# A minibinder on a CENP-V/GFA domain

The surface this binder covers runs across a short helix, several strands and the neighbouring loops, mixing charged side chains with hydrophobic patches. It belongs to a CENP-V/GFA domain-containing protein from Cutaneotrichosporon, and the sequence may be just one domain of that protein.

The target: MPLSGSCLCGAVTVTIKDPAPVLAEGLEVCGCTDCRQFTGCARGAEFLDAQTANVEFKGADNLKMYEKGTDAGNKYKRHFCGTCGSSVYDQTSMRDGKQLVVHAGGCSESRAARRRDGGRQEAAQESLMPGVFPPGSLPKPSVYIWRRSAEEWDAPLPGVMALDKQDMPGEGE

The 79-residue starting binder: DAVARIAALARELRRTRDPKERFRIMRRIKWIAGGVSDDLYTAYRYLRFRVPPPIGSPRDQIKDPELRELFDRIEAALQ

All structures and binding effects here are computed by a model, not measured. Each round changes the baseline, the best design so far, which at first is the starting binder.

## Helices 2 and 3 and the following loop

Round 1 changes tryptophan 31 to valine and valine 36 to leucine in helix 2, and tyrosine 41 to proline in helix 3. Together they appear to impair predicted binding severely, leaving no reliable pose. In the baseline, Trp31 lies against the target's Met94, Met168 and Pro169, Val36 is peripheral, and Tyr41 contacts the target's Gln51 and Gln125. Valine offers less surface than tryptophan and proline disrupts helices, so either could contribute.

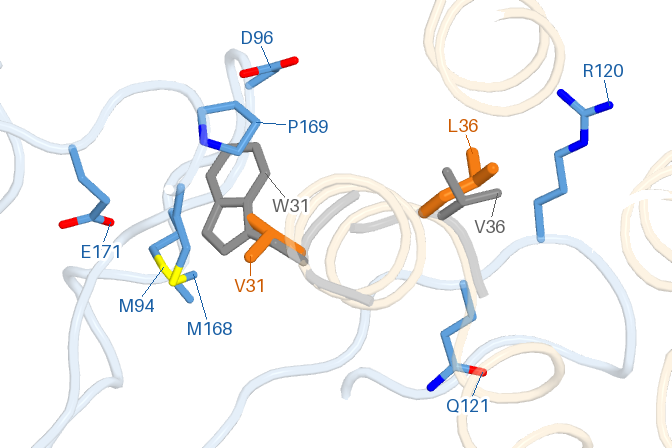
Tryptophan 31 to valine and valine 36 to leucine, overlaid on the baseline pose near target Met94, Arg120 and Met168, with old side chains gray, new ones orange and target residues blue. Here and below, any dashes link polar atoms that lie close in one sampled model; the text follows the consensus of the predictions, so the two can differ.

In round 2, isoleucine 32 to leucine (helix 2), with threonine 42 to valine and phenylalanine 49 to glycine (helix 3), is predicted to be inconsequential. Position 32 leaves the target's Pro169, Val42 cannot make threonine's hydrogen bond to target Gln51, and Gly49 only grazes target Ala24, where the ring covered Ala24 and Glu25. These contacts seem dispensable, and the baseline stays.

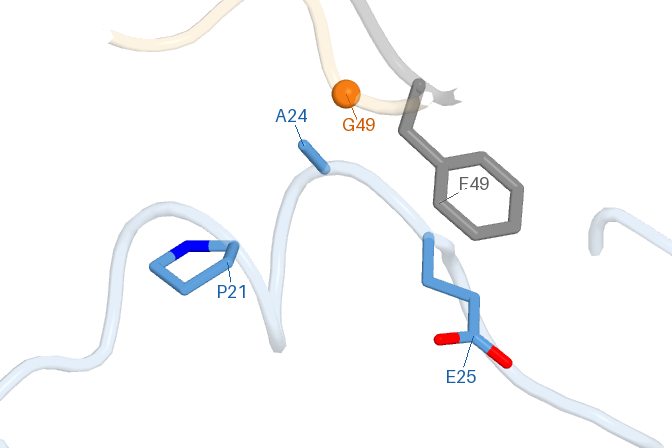
Phenylalanine 49 to glycine, beside target Pro21, Ala24 and Glu25.

Round 3 makes aspartate 38 to tyrosine in helix 3 and valine 51 to methionine in the following loop; predicted binding is diminished. Tyr38 keeps the backbone hydrogen bond to target Gln121, but trades aspartate's hydrogen bond to Gln51 and contact with Ala123 for packing on Gln51 and Ala53. Met51 adds target Ala24 to valine's Ala20 and Pro21. Perhaps the extra packing cannot repay the lost polar contact.

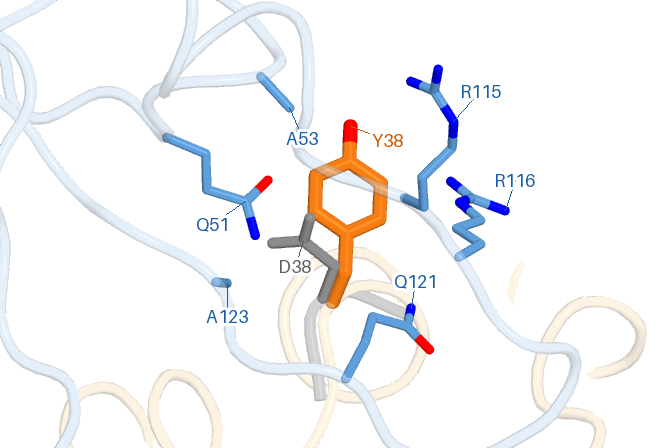
Aspartate 38 to tyrosine, with target Gln51, Ala53 and Gln121.

With valine 36 to arginine and aspartate 38 to serine, round 4 is likely a much poorer binder than the baseline. The model finds no dependable placement. Serine may be too short for Asp38's bond to target Gln51, while Arg36 puts positive charge where valine brushed target Arg120.

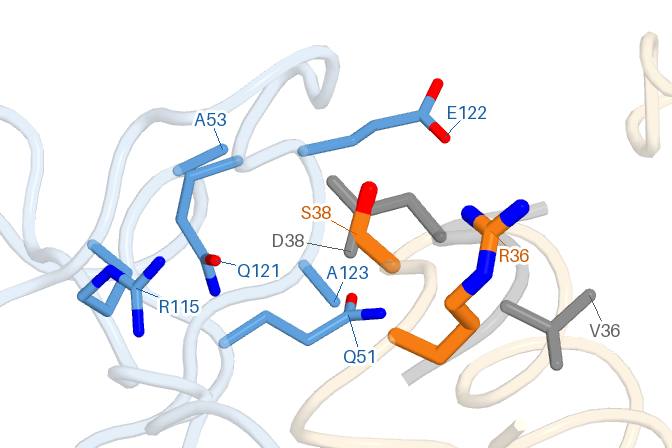
Aspartate 38 to serine and valine 36 to arginine, near target Gln51, Arg115 and Gln121.

Round 5, arginine 24 to alanine and arginine 27 to isoleucine in helix 2 plus aspartate 38 to glutamate, seems to diminish predicted affinity sharply. No convincing complex forms. Arg24 paired with the target's Asp167, and Arg27 with its Glu28, also touching Met168 and the Gln166 backbone. Neither replacement can form a salt bridge, and Glu38 lengthens the acid, but the effects cannot be separated.

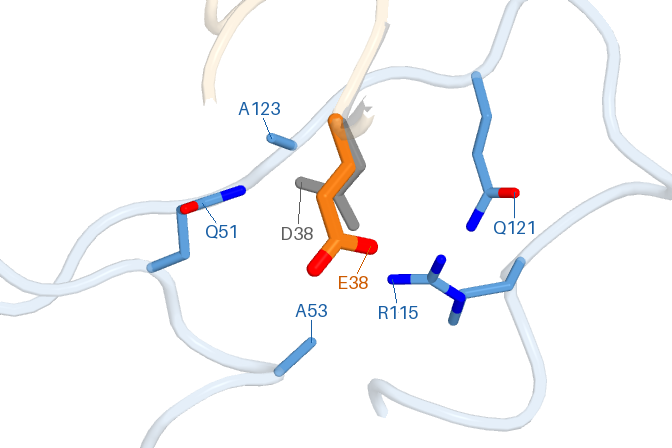
Aspartate 38 to glutamate, overlaid on the baseline pose near target Gln51, Arg115 and Ala123.

## Across the binding face

Round 6 changes glycine 35 to glutamate (helix 2), tyrosine 46 to glutamate (helix 3) and aspartate 64 to asparagine (the loop before helix 4), which appears to impair modelled binding. Position 35 remains marginal, skimming target Met94 and Gln125 instead of Glu122. Glu46 gives up tyrosine's hydrogen bond to target Asp18 and packing on Pro21, and neutral Asn64 loses the salt bridge to target Arg120. The binder shifts and its Glu66 also parts from Arg120, suggesting that these outlying contacts help position it.

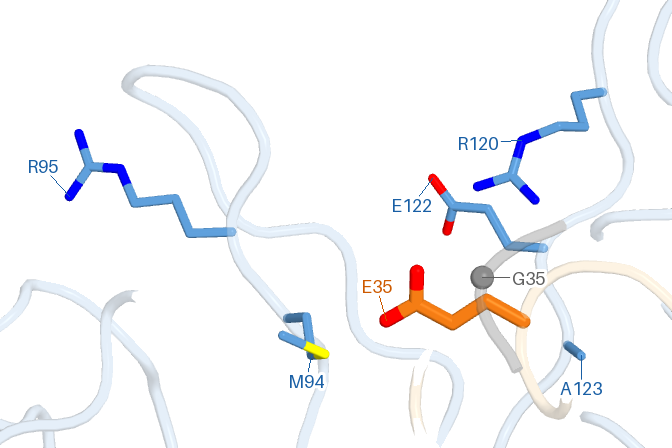
Glycine 35 to glutamate, near target Met94, Arg95 and Glu122.

In round 7, phenylalanine 23 to alanine and glycine 34 to alanine, both in helix 2, are predicted to be very harmful. The pose becomes uncertain. Alanine cannot replace Phe23's ring against target Val143 and Met161, and an added methyl might crowd Gly34's backbone hydrogen bond to target Ala123.

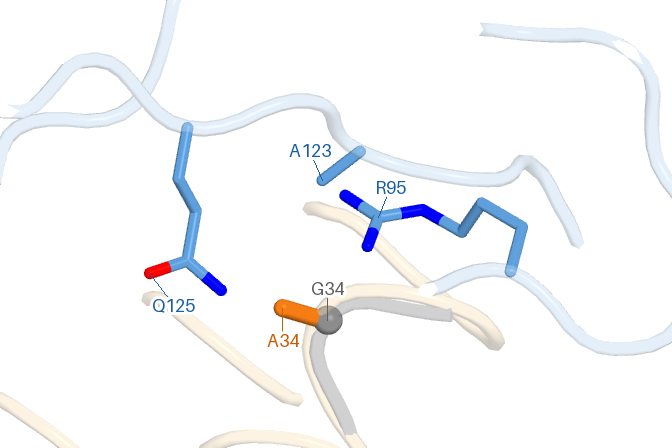
Glycine 34 to alanine, overlaid on the baseline pose beside target Arg95, Ala123 and Gln125.

Round 8 makes tyrosine 41 to phenylalanine and phenylalanine 49 to histidine; predicted binding is preserved. Phe41 still rests on target Gln51 and Gln125, without the hydrogen bond to the latter, and His49 covers Ala24 and Glu25 as before. The hydroxyl apparently matters little. Neither change is carried forward.

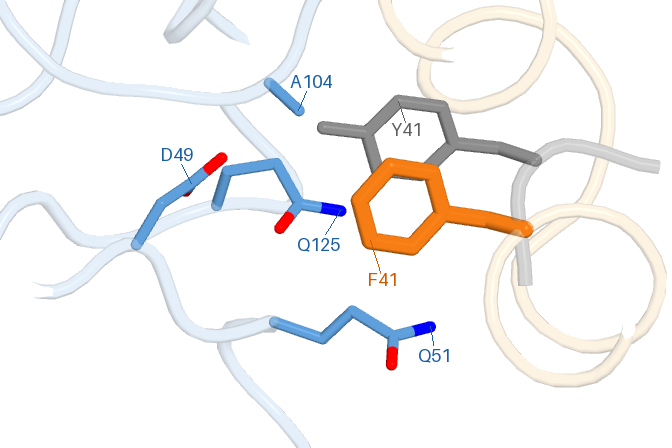
Tyrosine 41 to phenylalanine, with target Asp49, Gln51 and Gln125.

With arginine 27 to glycine and aspartate 38 to proline, round 9 is likely far poorer than the baseline at binding. The model cannot settle on a pose. Besides removing side chains that bond to target Glu28 and Gln51, these changes may disturb both helices, since glycine is flexible and proline restricts the backbone.

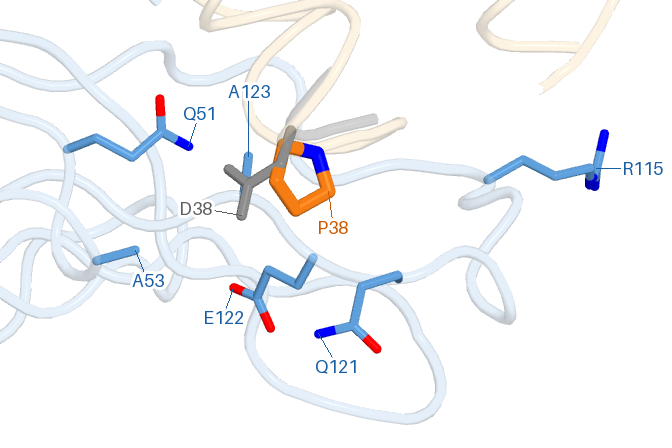
Aspartate 38 to proline, near target Gln51, Gln121 and Ala123.

Round 10, arginine 27 to histidine and aspartate 38 to leucine, seems to reduce predicted affinity greatly. Again there is no trustworthy complex. Histidine is shorter than arginine and mostly neutral, and leucine cannot hydrogen-bond to target Gln51. Every replacement of Asp38 has come in a poorer design, though always alongside other changes.

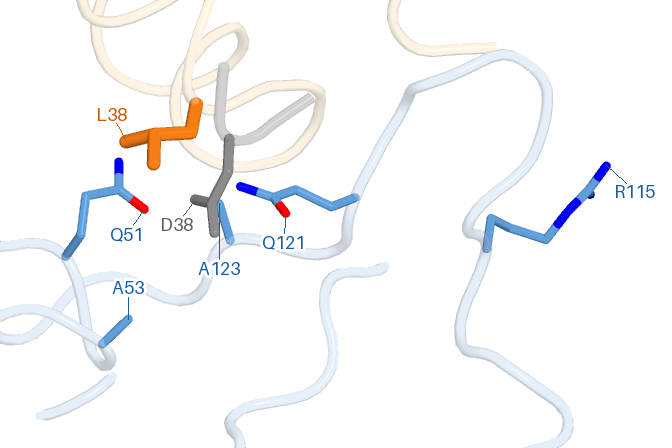
Aspartate 38 to leucine, near target Gln51, Ala53 and Arg115.

Round 11 changes tryptophan 31 to arginine, glycine 35 to asparagine and the loop residue isoleucine 55 to aspartate, with no apparent effect on predicted binding. Arg31 keeps only target Met168 from tryptophan's patch, Asn35 brushes target Asp96 and Glu122, and position 55 still has no lasting contact. The binder's Lys20 loses its hydrogen bond to the target's Ala162 backbone. An aromatic ring at 31 thus seems optional, and the baseline stands.

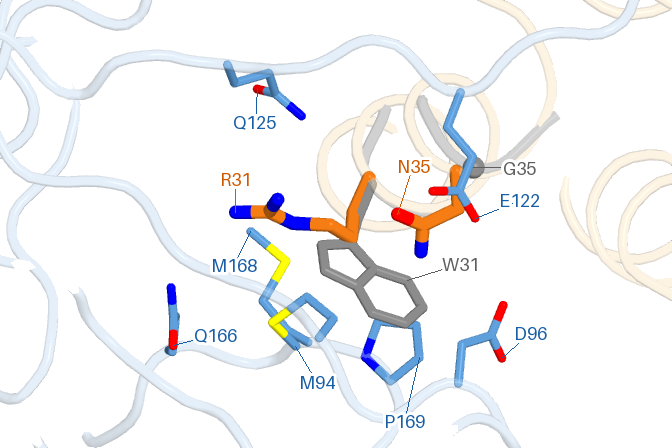
Tryptophan 31 to arginine and glycine 35 to asparagine, with target Met94, Glu122 and Met168.

In round 12, phenylalanine 23 to asparagine, arginine 27 to leucine and tyrosine 41 to glycine are predicted to be highly damaging. No credible pose remains. Polar Asn23 looks ill suited to target Val143 and Met161, Leu27 cannot pair with target Glu28, and Gly41 may loosen helix 3.

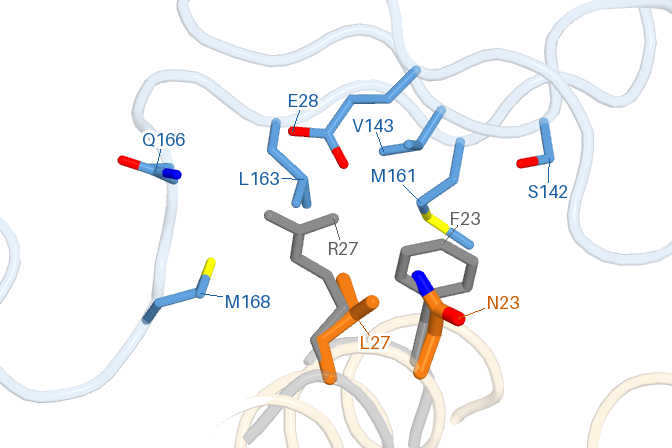
Arginine 27 to leucine and phenylalanine 23 to asparagine, overlaid on the baseline pose near target Glu28, Val143 and Met161.

## The charged contacts of helices 2 and 4

Round 13 makes arginine 24 to aspartate and, in helix 4, glutamate 66 to lysine; predicted binding is greatly diminished. The placement is unreliable, but repulsion is a reasonable inference: in the baseline pose, Asp24 would face target Asp167 and Lys66 would face target Arg120, replacing salt bridges with like charges.

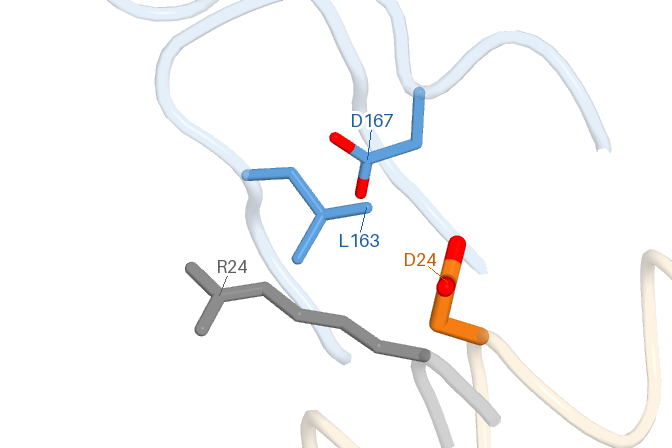
Arginine 24 to aspartate, beside target Leu163 and Asp167.

With lysine 30 to isoleucine (helix 2), serine 37 to valine (the following turn) and glutamate 66 to arginine, round 14 is likely a far weaker binder. It has no well-defined pose. Ser37 only skimmed target Gly119 and Gln121, so the likelier causes are losing Lys30's salt bridges to target Glu25 and Asp49, or again putting positive charge opposite Arg120.

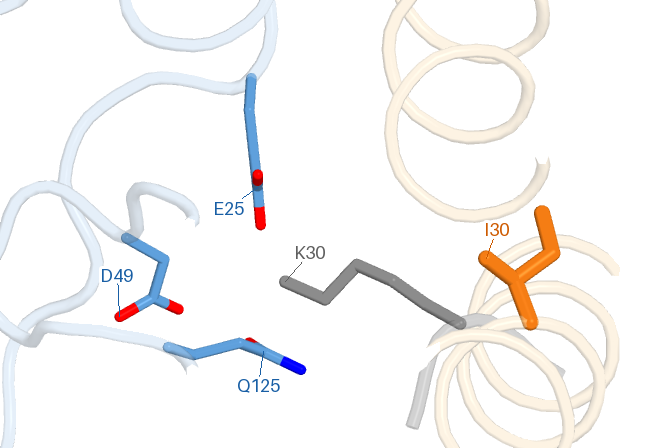
Lysine 30 to isoleucine, overlaid on the baseline pose near target Glu25, Asp49 and Gln125.

## Around the target's Gln51 and Glu28

Round 15, tyrosine 41 to alanine with the loop change arginine 50 to asparagine, seems to enhance predicted affinity and becomes the baseline. Ala41 keeps contact with target Gln51 but leaves Gln125, while position 50 has no stable contact before or after. The binder's Gly34 gains backbone hydrogen bonds to target Gln51 and Ala124, although Ile32 leaves Pro169 and Thr42 loses its bond to Gln51. A smaller side chain may let the surfaces settle together, with alanine supporting the helix as proline and glycine would not. A contribution from Asn50 cannot be excluded.

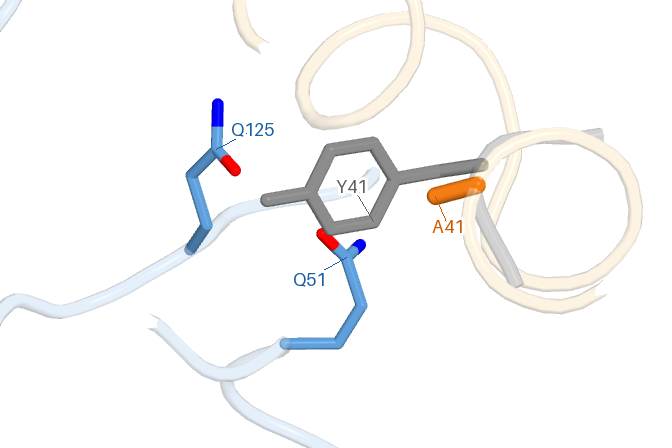
Tyrosine 41 to alanine, with target Gln51 and Gln125.

Round 16 changes arginine 5 to alanine (helix 1), arginine 27 to glutamine and glycine 35 to isoleucine, which appears to improve predicted binding; all are kept. Ala5 drops the salt bridge to target Asp96. Gln27 gives up target Glu28 and the Gln166 backbone to rest on Pro169. Ile35 packs against target Ala113, where glycine only grazed His103 and Ala123.

The binder shifts: Gly34 loses its newly gained bonds, Thr42 regains target Gln51, and Arg45 adds a salt bridge to target Asp49 and packing on Gln51. New hydrophobic contact may favor this arrangement, though no change is isolated. Arg27 is evidently replaceable here, so the earlier failures involving it may owe much to the accompanying changes.

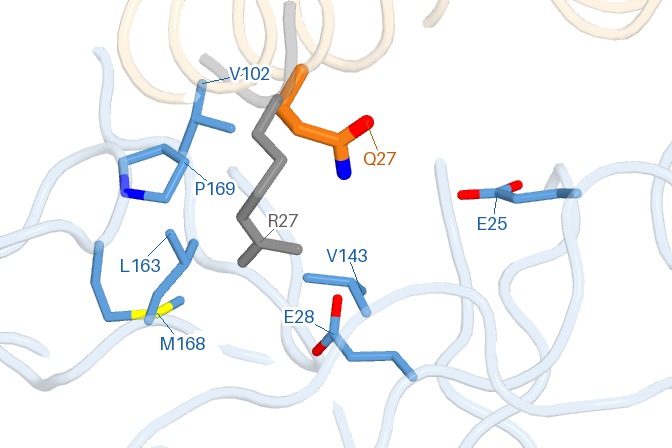
Arginine 27 to glutamine, with target Glu28, Met168 and Pro169.

## The overall interface

The best design is that of round 16, carrying Ala5, Gln27, Ile35, Ala41 and Asn50: DAVAAIAALARELRRTRDPKERFRIMQRIKWIAGIVSDDLATAYRYLRFNVPPPIGSPRDQIKDPELRELFDRIEAALQ

It is predicted to bind far better than the starting binder, with a confidently modelled interface. Its contacts with one target loop have rearranged: the binder's Asp38 now pairs with Arg115, though it also sits near the like-charged Asp117, and Asp64 and Glu66 pair with Arg116 rather than Arg120.

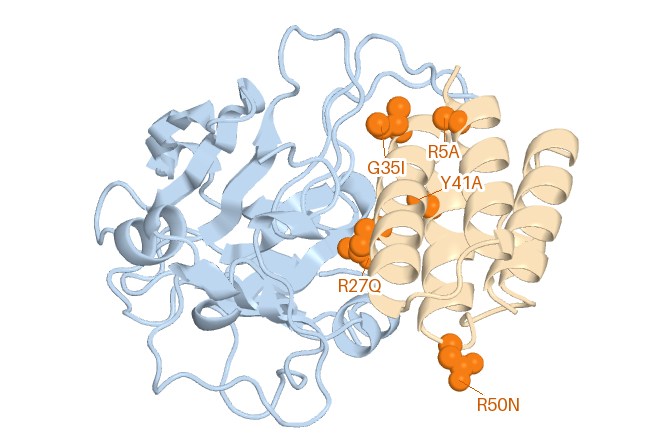
The final complex, with the target pale blue, the binder pale orange and side chains that differ from the start as orange spheres.

The predictions favor a binder that matches this target's patches, although most evidence comes from combined changes. The target's Val143, Met161 and Leu163 suit a large hydrophobic group such as Phe23, and its Glu25 and Asp49 suit the positive Lys30 and Arg45. Its arginine-bearing loop calls for acids at binder positions 38, 64 and 66, preferably aspartate at 38. Arg24 against target Asp167 and Tyr46 against Asp18 and Pro21 look worth keeping.

The favored fit also has glycine at binder position 34, a hydrophobic side chain at 35, glutamine at 27 and a small, helix-friendly residue at 41, while 32, 42 and 49 seem tolerant. The predictions argue against reversing the charges at 24 and 66, stripping the ring from 23, and introducing proline or glycine at 27, 38 or 41.